# A minibinder at the surface of a Lysinibacillus DUF1617 protein

Target, a DUF1617 domain-containing protein from Lysinibacillus: MKIKNKDILNTHKILYDLKLKGKASRLRSRFNRLLQQHYNNVIQPEEFELRKQYATKDEQGEIIYDEKGNFKASVDYVNEIDMLMEEYFHIDLNEANKEMLLTITHLFLDEELITVSGELAETYDLVCSQFEHVYNFYELNNEKIN

Starting minibinder, 74 residues: MKKSITPEELEELKEATGMDFKPGTIIEEDLRVAYELMIAARNKDKEKWEELKERAKGSFFLKFIVSVFEEDAQ

Computed backbone of the complex, before any changes:
Amino acid sequence: MKIKNKDILNTHKILYDLKLKGKASRLRSRFNRLLQQHYNNVIQPEEFELRKQYATKDEQGEIIYDEKGNFKASVDYVNEIDMLMEEYFHIDLNEANKEMLLTITHLFLDEELITVSGELAETYDLVCSQFEHVYNFYELNNEKIN
Amino acid sequence: MKKSITPEELEELKEATGMDFKPGTIIEEDLRVAYELMIAARNKDKEKWEELKERAKGSFFLKFIVSVFEEDAQ
Repeated sequence: MKIKNKDILNTHKILYDLKLKGKASRLRSRFNRLLQQHYNNVIQPEEFELRKQYATKDEQGEIIYDEKGNFKASVDYVNEIDMLMEEYFHIDLNEANKEMLLTITHLFLDEELITVSGELAETYDLVCSQFEHVYNFYELNNEKIN
Repeated sequence: MKKSITPEELEELKEATGMDFKPGTIIEEDLRVAYELMIAARNKDKEKWEELKERAKGSFFLKFIVSVFEEDAQ
């Protein structure tokens, strides 16, 4: 399955807010750990490097922030950030991930479990199609084997 | 002048978002703006909220913060 970088944190939040117990809670936390690790180790460092490359700097080479926390950067920064936001985090549909990914799939596709609005609802709609793909991959392949 | 985020303010952000932010890898100014967004939303301060929301454009972290607190800001 794949999730756009711009949807990683919202997906994490949607799942974080679910009140779960037992194995479902542990598997949700394991999936959210993958999302948080990707944000911390890939997205955030790349965003920071783009700021260092394109933002206006002082004499010491530090990014200049105004009193409101704004910084100035070229249009190249905006283009690079937009490209980074549209890149994908990939999670393999292998045997090791099967139980975790199917558990999350059932949570996401349960019409009674997740209630979101605004920007989180837009993320939910986009990511639901990915979990439908996960279900089709694991469950349809199993059914065809019989 | 903006002050650095305190450990207490950071924990409040972590609890509200469910994220374990790494202060050494997050730009300190983004953490300060995130906290101010949360406070503006909770206080229903629409003017401050809209001002800070403009800063969120081009930031993964701040766009996420806006998503989390947008309903509170209503």

The site was mostly helical. From binder helix 4, Phe60 lay among target Asn5, Lys6, Ile43, Glu47, Leu84 and Met85, while Phe64 covered target Leu9, Asn10 and Lys13. The binder loop containing Met19 ran past target Gln36, and binder helix 3 met the target loop around Asn70.

All structures and binding outcomes here were computed, not measured. Each candidate carried substitutions in the template, meaning the best binder so far, which was replaced only by a candidate predicted to be better.

## Helix 4 and the loop after helix 1

The F60N, F64M candidate was predicted to perform far worse against the target than the template. It could not be placed reliably, so its contacts were unknown. Both rings had lain against nonpolar target side chains, which polar asparagine and flexible methionine may cover poorly, but the two effects could not be separated.

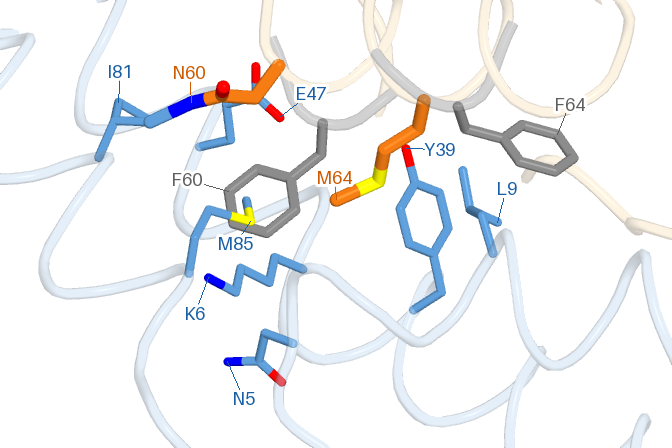
F60N and F64M near target Lys6, Leu9 and Met85, with old side chains gray, new ones orange and target residues blue. Throughout, dashed lines are the polar contacts of just the one model drawn; the text counts only contacts that most of the models share.

A16Q with F21N appeared severely detrimental to predicted binding, and no trustworthy complex emerged. Binder Ala16 had hydrogen-bonded through its backbone to target Lys13, while Phe21 only grazed target Gln36. Such modest contacts did not explain the loss; a disturbed binder fold was one possibility.

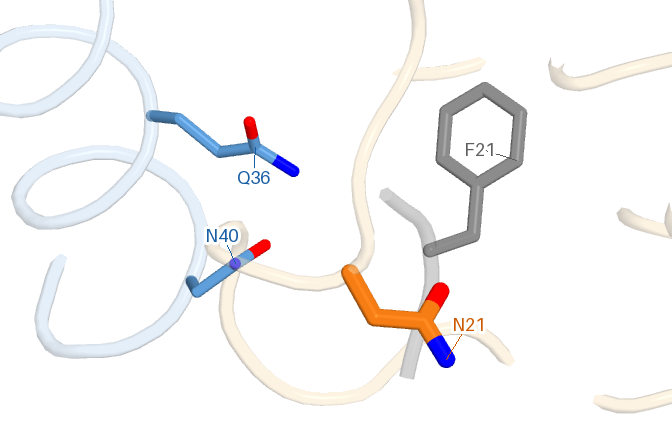
F21N laid onto the template's pose, near target Gln36 and Asn40.

The G18W, F64E, S67N candidate was one to drop, with far worse predicted binding and no dependable placement. Glutamate put a charge where binder Phe64 had covered target Leu9, and tryptophan added bulk to a loop near target His12 and Tyr16. Either could have hurt, as could the change at the lightly engaged binder Ser67.

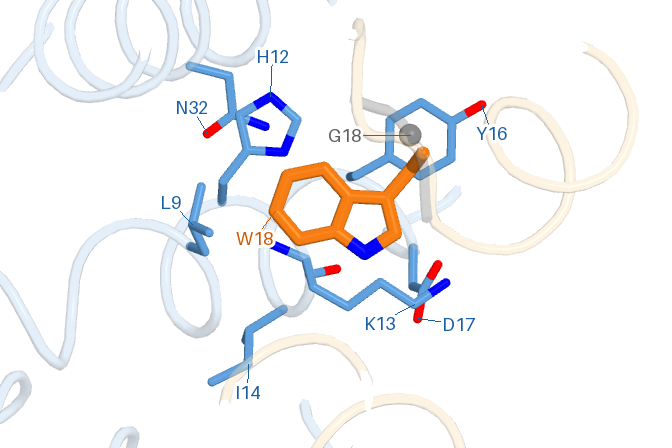
G18W laid onto the template's pose, near target His12, Lys13 and Tyr16.

The K2H, F64I candidate was modelled as performing far worse than the template, without a convincing binding mode. Binder Lys2 had made no consistent target contact, which pointed toward position 64 without isolating it. Isoleucine is hydrophobic too, so the flat shape of phenylalanine may have mattered.

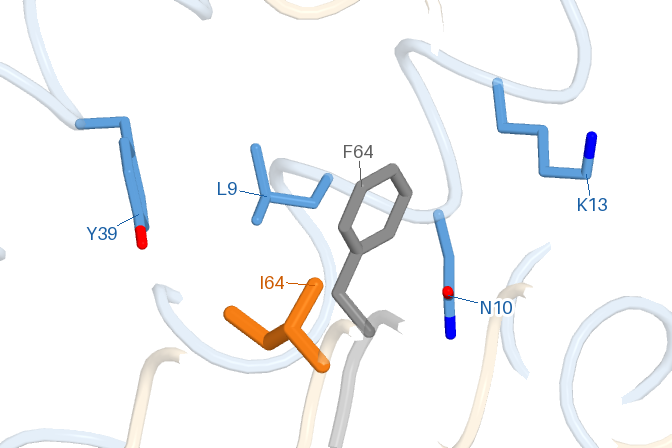
F64I beside target Leu9, Asn10 and Lys13.

## Helix 3 and the approach to helix 4

R55Y with F60Y appeared detrimental to predicted binding. Binder Tyr55 rested on target Lys68 and Asn70 but lacked arginine's hydrogen bond to the Gly69 backbone. Binder Tyr60 kept target Lys6 and Met85 and reached Ile81, losing Asn5, Ile43, Glu47 and Leu84. The pocket may have had little room for an added hydroxyl.

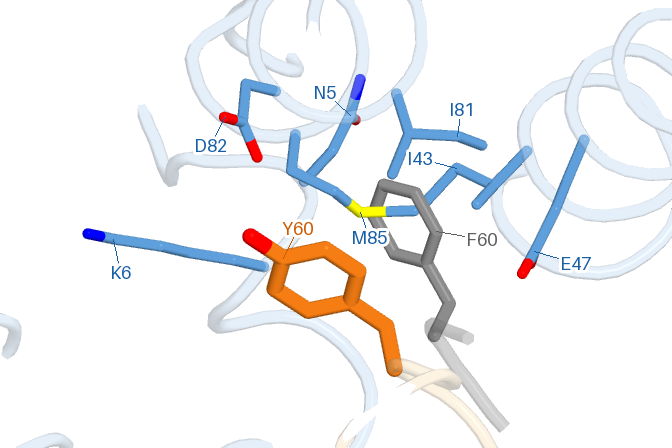
F60Y near target Lys6, Ile81 and Met85.

The T17V, M19F, G58N candidate brought no clear gain or loss in predicted binding. Binder Val17 remained peripheral, and Phe19 added target Tyr39 to methionine's partners. Binder Asn58 met target Phe71 but gave up glycine's backbone hydrogen bond to Tyr77, so small effects may have cancelled.

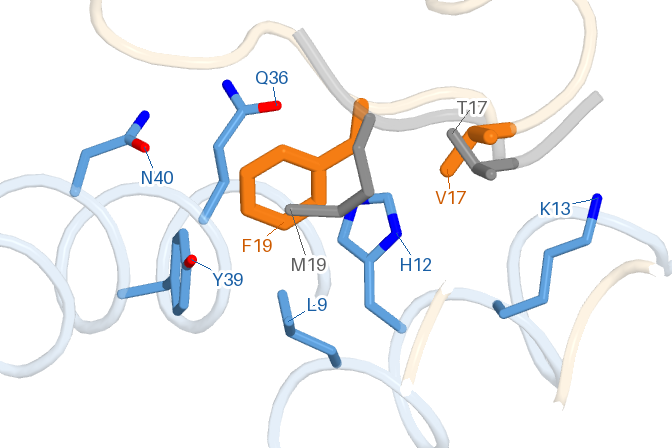
M19F and T17V near target Leu9, Lys13 and Tyr39.

The R55N, G58H candidate was predicted to perform better than the template, and both substitutions were carried forward. Binder Arg55 had sat near target Arg51, positive beside positive; neutral Asn55 removed that pairing and hydrogen-bonded to target Asn70. Binder His58 kept the backbone bond to target Tyr77 and added packing against Tyr77 and Val78, which glycine had not provided. Either change could have driven the gain.

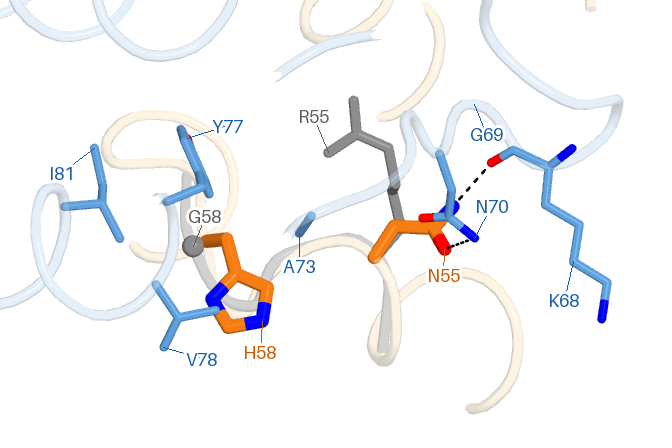
R55N and G58H beside target Asn70, Tyr77 and Val78.

Together, V33T, N55A and S67K appeared strongly detrimental to computed binding. Binder Thr33 lost valine's contact with target Gly69, and Ala55 touched Gly69 instead of bonding to Asn70. Binder Lys67 reached target Glu119 and Leu120, but elsewhere the salt bridge from binder Glu51 to target Lys68 disappeared. A looser hold on that target loop plausibly contributed.

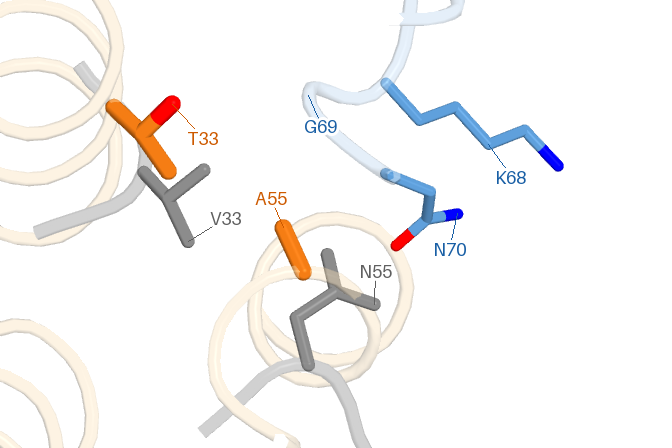
N55A and V33T beside target Lys68, Gly69 and Asn70.

## The polar rim and the pocket by target Glu47

The E15Y, E29L candidate was set aside, with weaker predicted binding. Binder Tyr15 gained a backbone hydrogen bond to target Tyr16, and Leu29 lay against target Tyr65 as glutamate had. Binder Phe60 lost a contact with target Ile81, but the contacts offered no clear explanation.

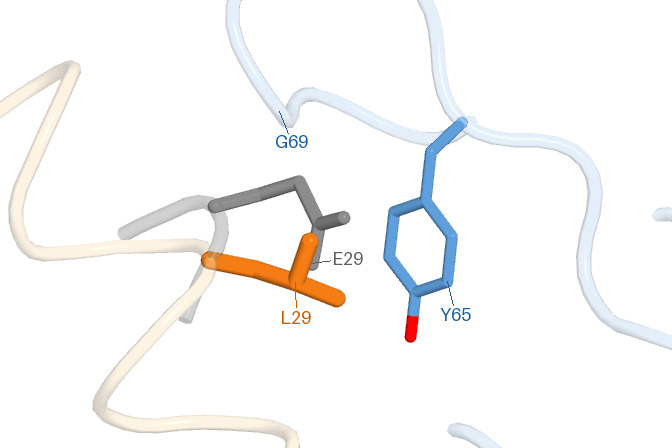
E29L near target Tyr65 and Gly69.

Against the target, the E70Y, E71Y candidate was predicted to fare worse than the template. Binder Tyr70 lost glutamate's hydrogen bond to the target Glu119 backbone. Binder Tyr71 traded a bond to target Ser117 for one to the Gly118 backbone and leaned on both residues. Flexible polar side chains may have suited this edge better than rings.

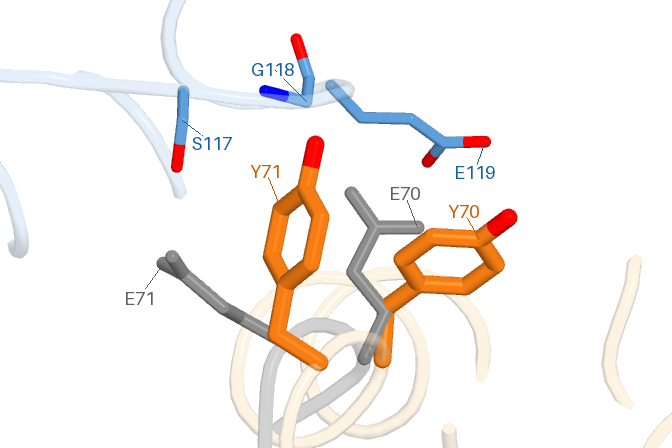
E70Y and E71Y beside target Ser117, Gly118 and Glu119.

M1N with F60E appeared detrimental to modelled binding. Binder Met1 had only brushed the target, and Asn1 made no lasting contact. Binder Glu60 kept the backbone bond to target Glu47, but its packing shrank to Ile81 and Met85. A carboxylate probably suited this partly hydrophobic, already acidic pocket poorly.

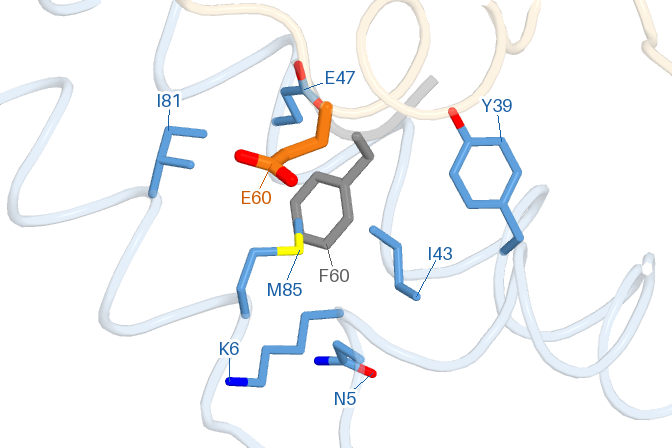
F60E near target Glu47, Ile81 and Met85.

The D30Q, N55Q candidate was one to drop, being expected to bind less well. Binder Gln30 removed a like-charge pairing with target Glu47 but also the salt bridge to Arg51, which binder Glu29 took up. Binder Gln55, a methylene longer than asparagine, still touched target Asn70 without the hydrogen bond, suggesting that side-chain length mattered.

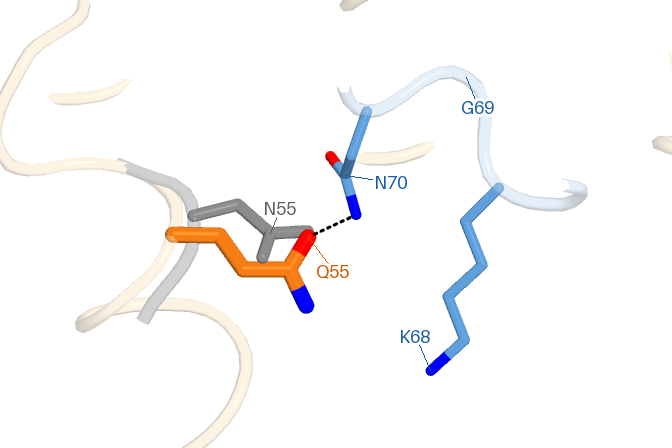
N55Q beside target Lys68, Gly69 and Asn70.

## Around target Gln36 and Tyr39

The D20R, S59K candidate performed far worse than the template in the predictions, which gave it no reliable position. Binder Asp20 had bonded through its backbone to target Gln36, while Ser59 sat near target Glu47, Arg51 and Met85. Lysine might have been crowded there or repelled by Arg51, but the cause remained unresolved.

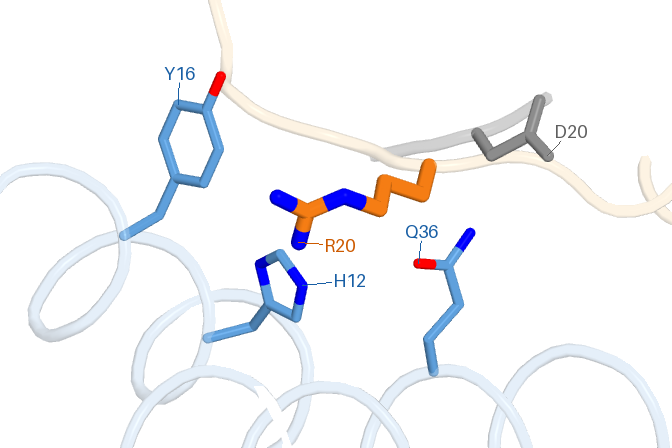
D20R laid onto the template's pose, near target His12, Tyr16 and Gln36.

Together, D20K, F61M and D72Q appeared beneficial to predicted binding, and all three entered the template. Binder Lys20 kept the backbone bond to target Gln36, Met61 touched the target as lightly as phenylalanine had, and Gln72 stayed clear. Binder Met19 and Phe21 now both settled against target Tyr39, suggesting an indirect benefit. Those contacts had also appeared with V33T, N55A and S67K, however, so they did not guarantee improvement.

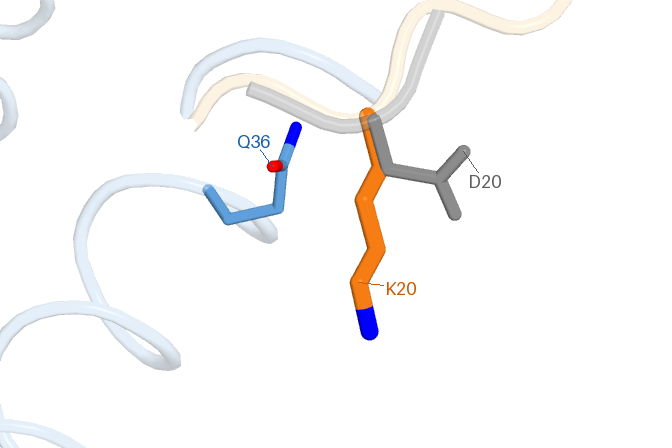
D20K beside target Gln36.

The M19F, F60T candidate was discarded for weaker predicted binding. Binder Phe19 kept methionine's partners and added target Asn40. Binder Thr60 formed side-chain hydrogen bonds to target Tyr39 and Glu47 but no longer reached Asn5, Lys6, Ile43 or Leu84. The new polar bonds apparently could not replace a ring that filled the pocket.

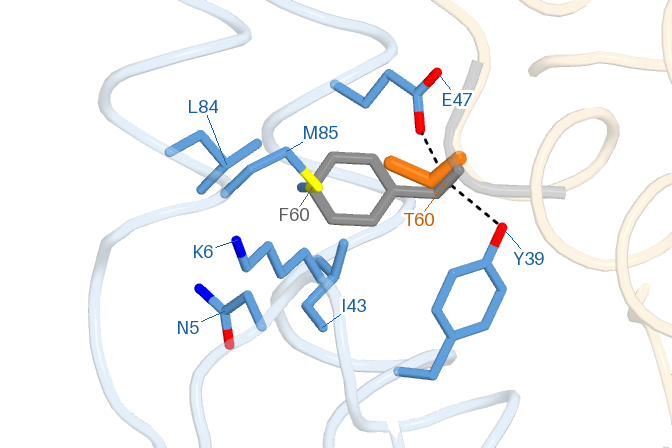
F60T near target Tyr39, Glu47 and Met85.

The M19F, S67T candidate was predicted to perform on par with the template. Binder Phe19 met the same target residues as methionine, while Thr67 packed against target Glu119 and Leu120, which serine had only skimmed. Tolerance of M19F here suggested that F60T had caused the preceding loss.

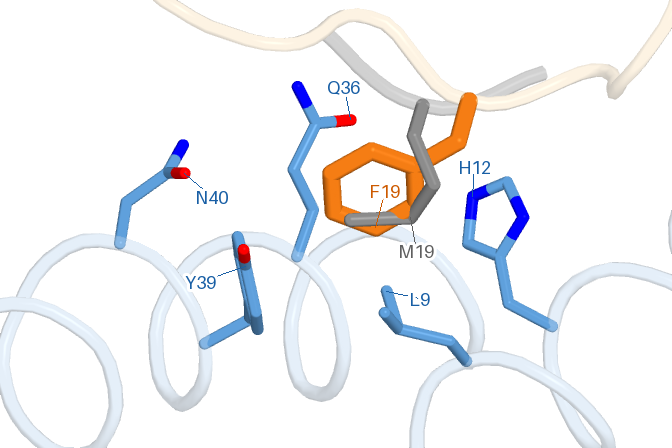
M19F among target Leu9, His12, Gln36 and Tyr39.

## Along the face of helix 4

Together, N55M, F60T and I65V appeared detrimental to computed binding. Binder Met55 spread across target Lys68, Gly69 and Asn70 without asparagine's hydrogen bond. Binder Thr60 again exchanged broad packing for polar bonds, and Val65, like isoleucine, stayed off the target. Positions 55 and 60 were therefore the likelier causes.

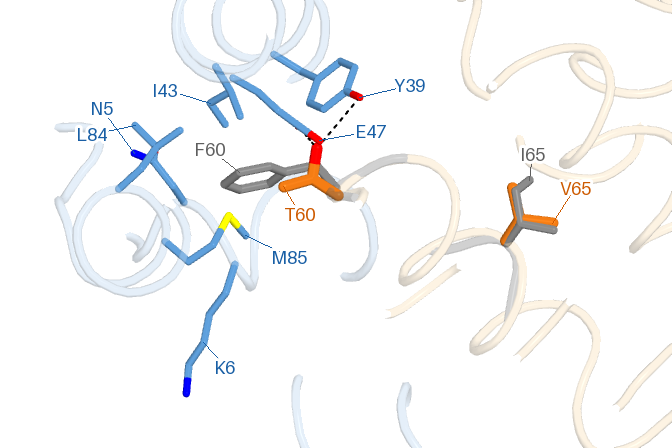
F60T and I65V, with target Tyr39, Ile43, Glu47 and Met85.

The I27P, F60T, E71A candidate was one to drop, with far worse predicted binding and no credible docked structure. Binder Ile27 had rested on target Phe48 and Arg51, and Glu71 had bonded to target Ser117. Other F60T candidates had suffered less, so losing these contacts, or constraining the loop with proline, probably added to the damage.

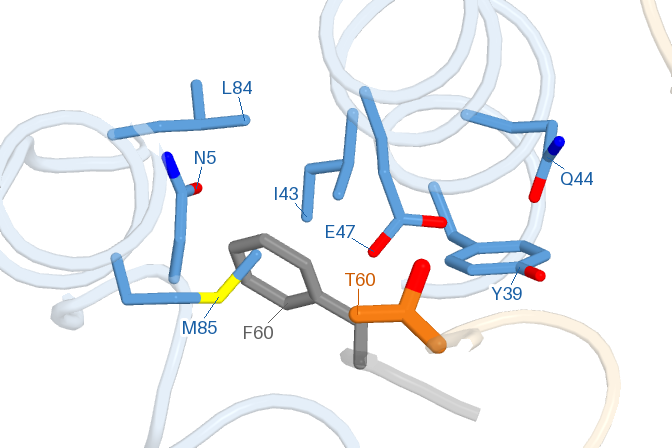
F60T near target Ile43, Glu47 and Leu84.

The N43K, S67T candidate was modelled as roughly level with the template and was not retained. Binder position 43 stayed away from the target with either side chain. Binder Thr67 again met target Glu119 and Leu120, while Phe60 lost target Lys6. Added contact at this edge again brought no evident net benefit.

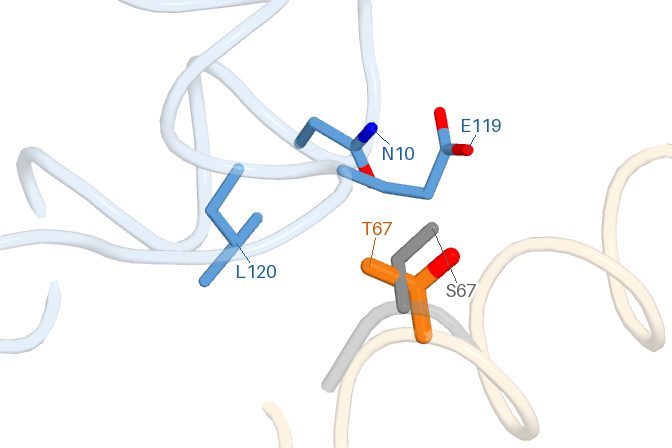
S67T beside target Asn10, Glu119 and Leu120.

## The whole interface

The best design overall carried D20K, R55N, G58H, F61M and D72Q: MKKSITPEELEELKEATGMKFKPGTIIEEDLRVAYELMIAARNKDKEKWEELKENAKHSFMLKFIVSVFEEQAQ

Its interface was modelled with confidence, and it was predicted to bind far better than the starting design.

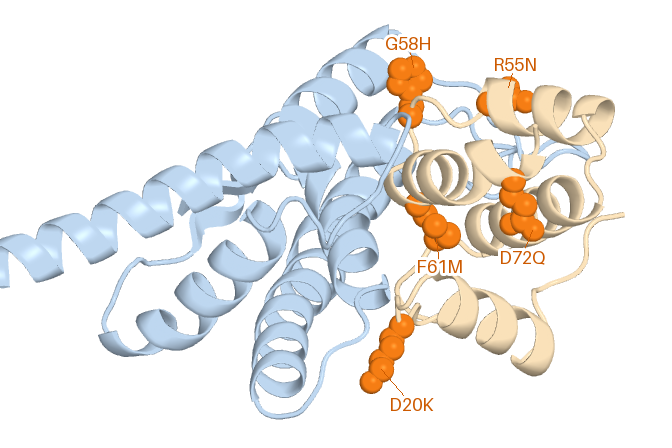
The final complex, with the target pale blue, the binder pale orange and side chains that differ from the start as orange spheres.

Above all, the predictions favored phenylalanine at binder positions 60 and 64, one filling the pocket by target Ile43, Leu84 and Met85, the other covering target Leu9 and Lys13. Every candidate that replaced either fared worse, although each also carried other substitutions.

Around those rings, the predictions favored asparagine at binder position 55, bonded to target Asn70, together with histidine at 58 beside target Tyr77 and Val78. Binder position 19 accepted methionine or phenylalanine, both large and hydrophobic, against target Leu9 and Tyr39. Binder Lys20, Met61 and Gln72 were supported only as a set. The best design also kept nonpolar Phe21 and Ile27, salt bridges from Asp30 and Glu51 to target Arg51 and Lys68, and a hydrogen bond from Glu71 to target Ser117.

The predictions argued against candidates that made the central rings smaller, more polar or charged, gave up the hydrogen bond to target Asn70, or put tyrosines at both binder positions 70 and 71. They favored keeping the aromatic packing intact over collecting extra contacts at the rim.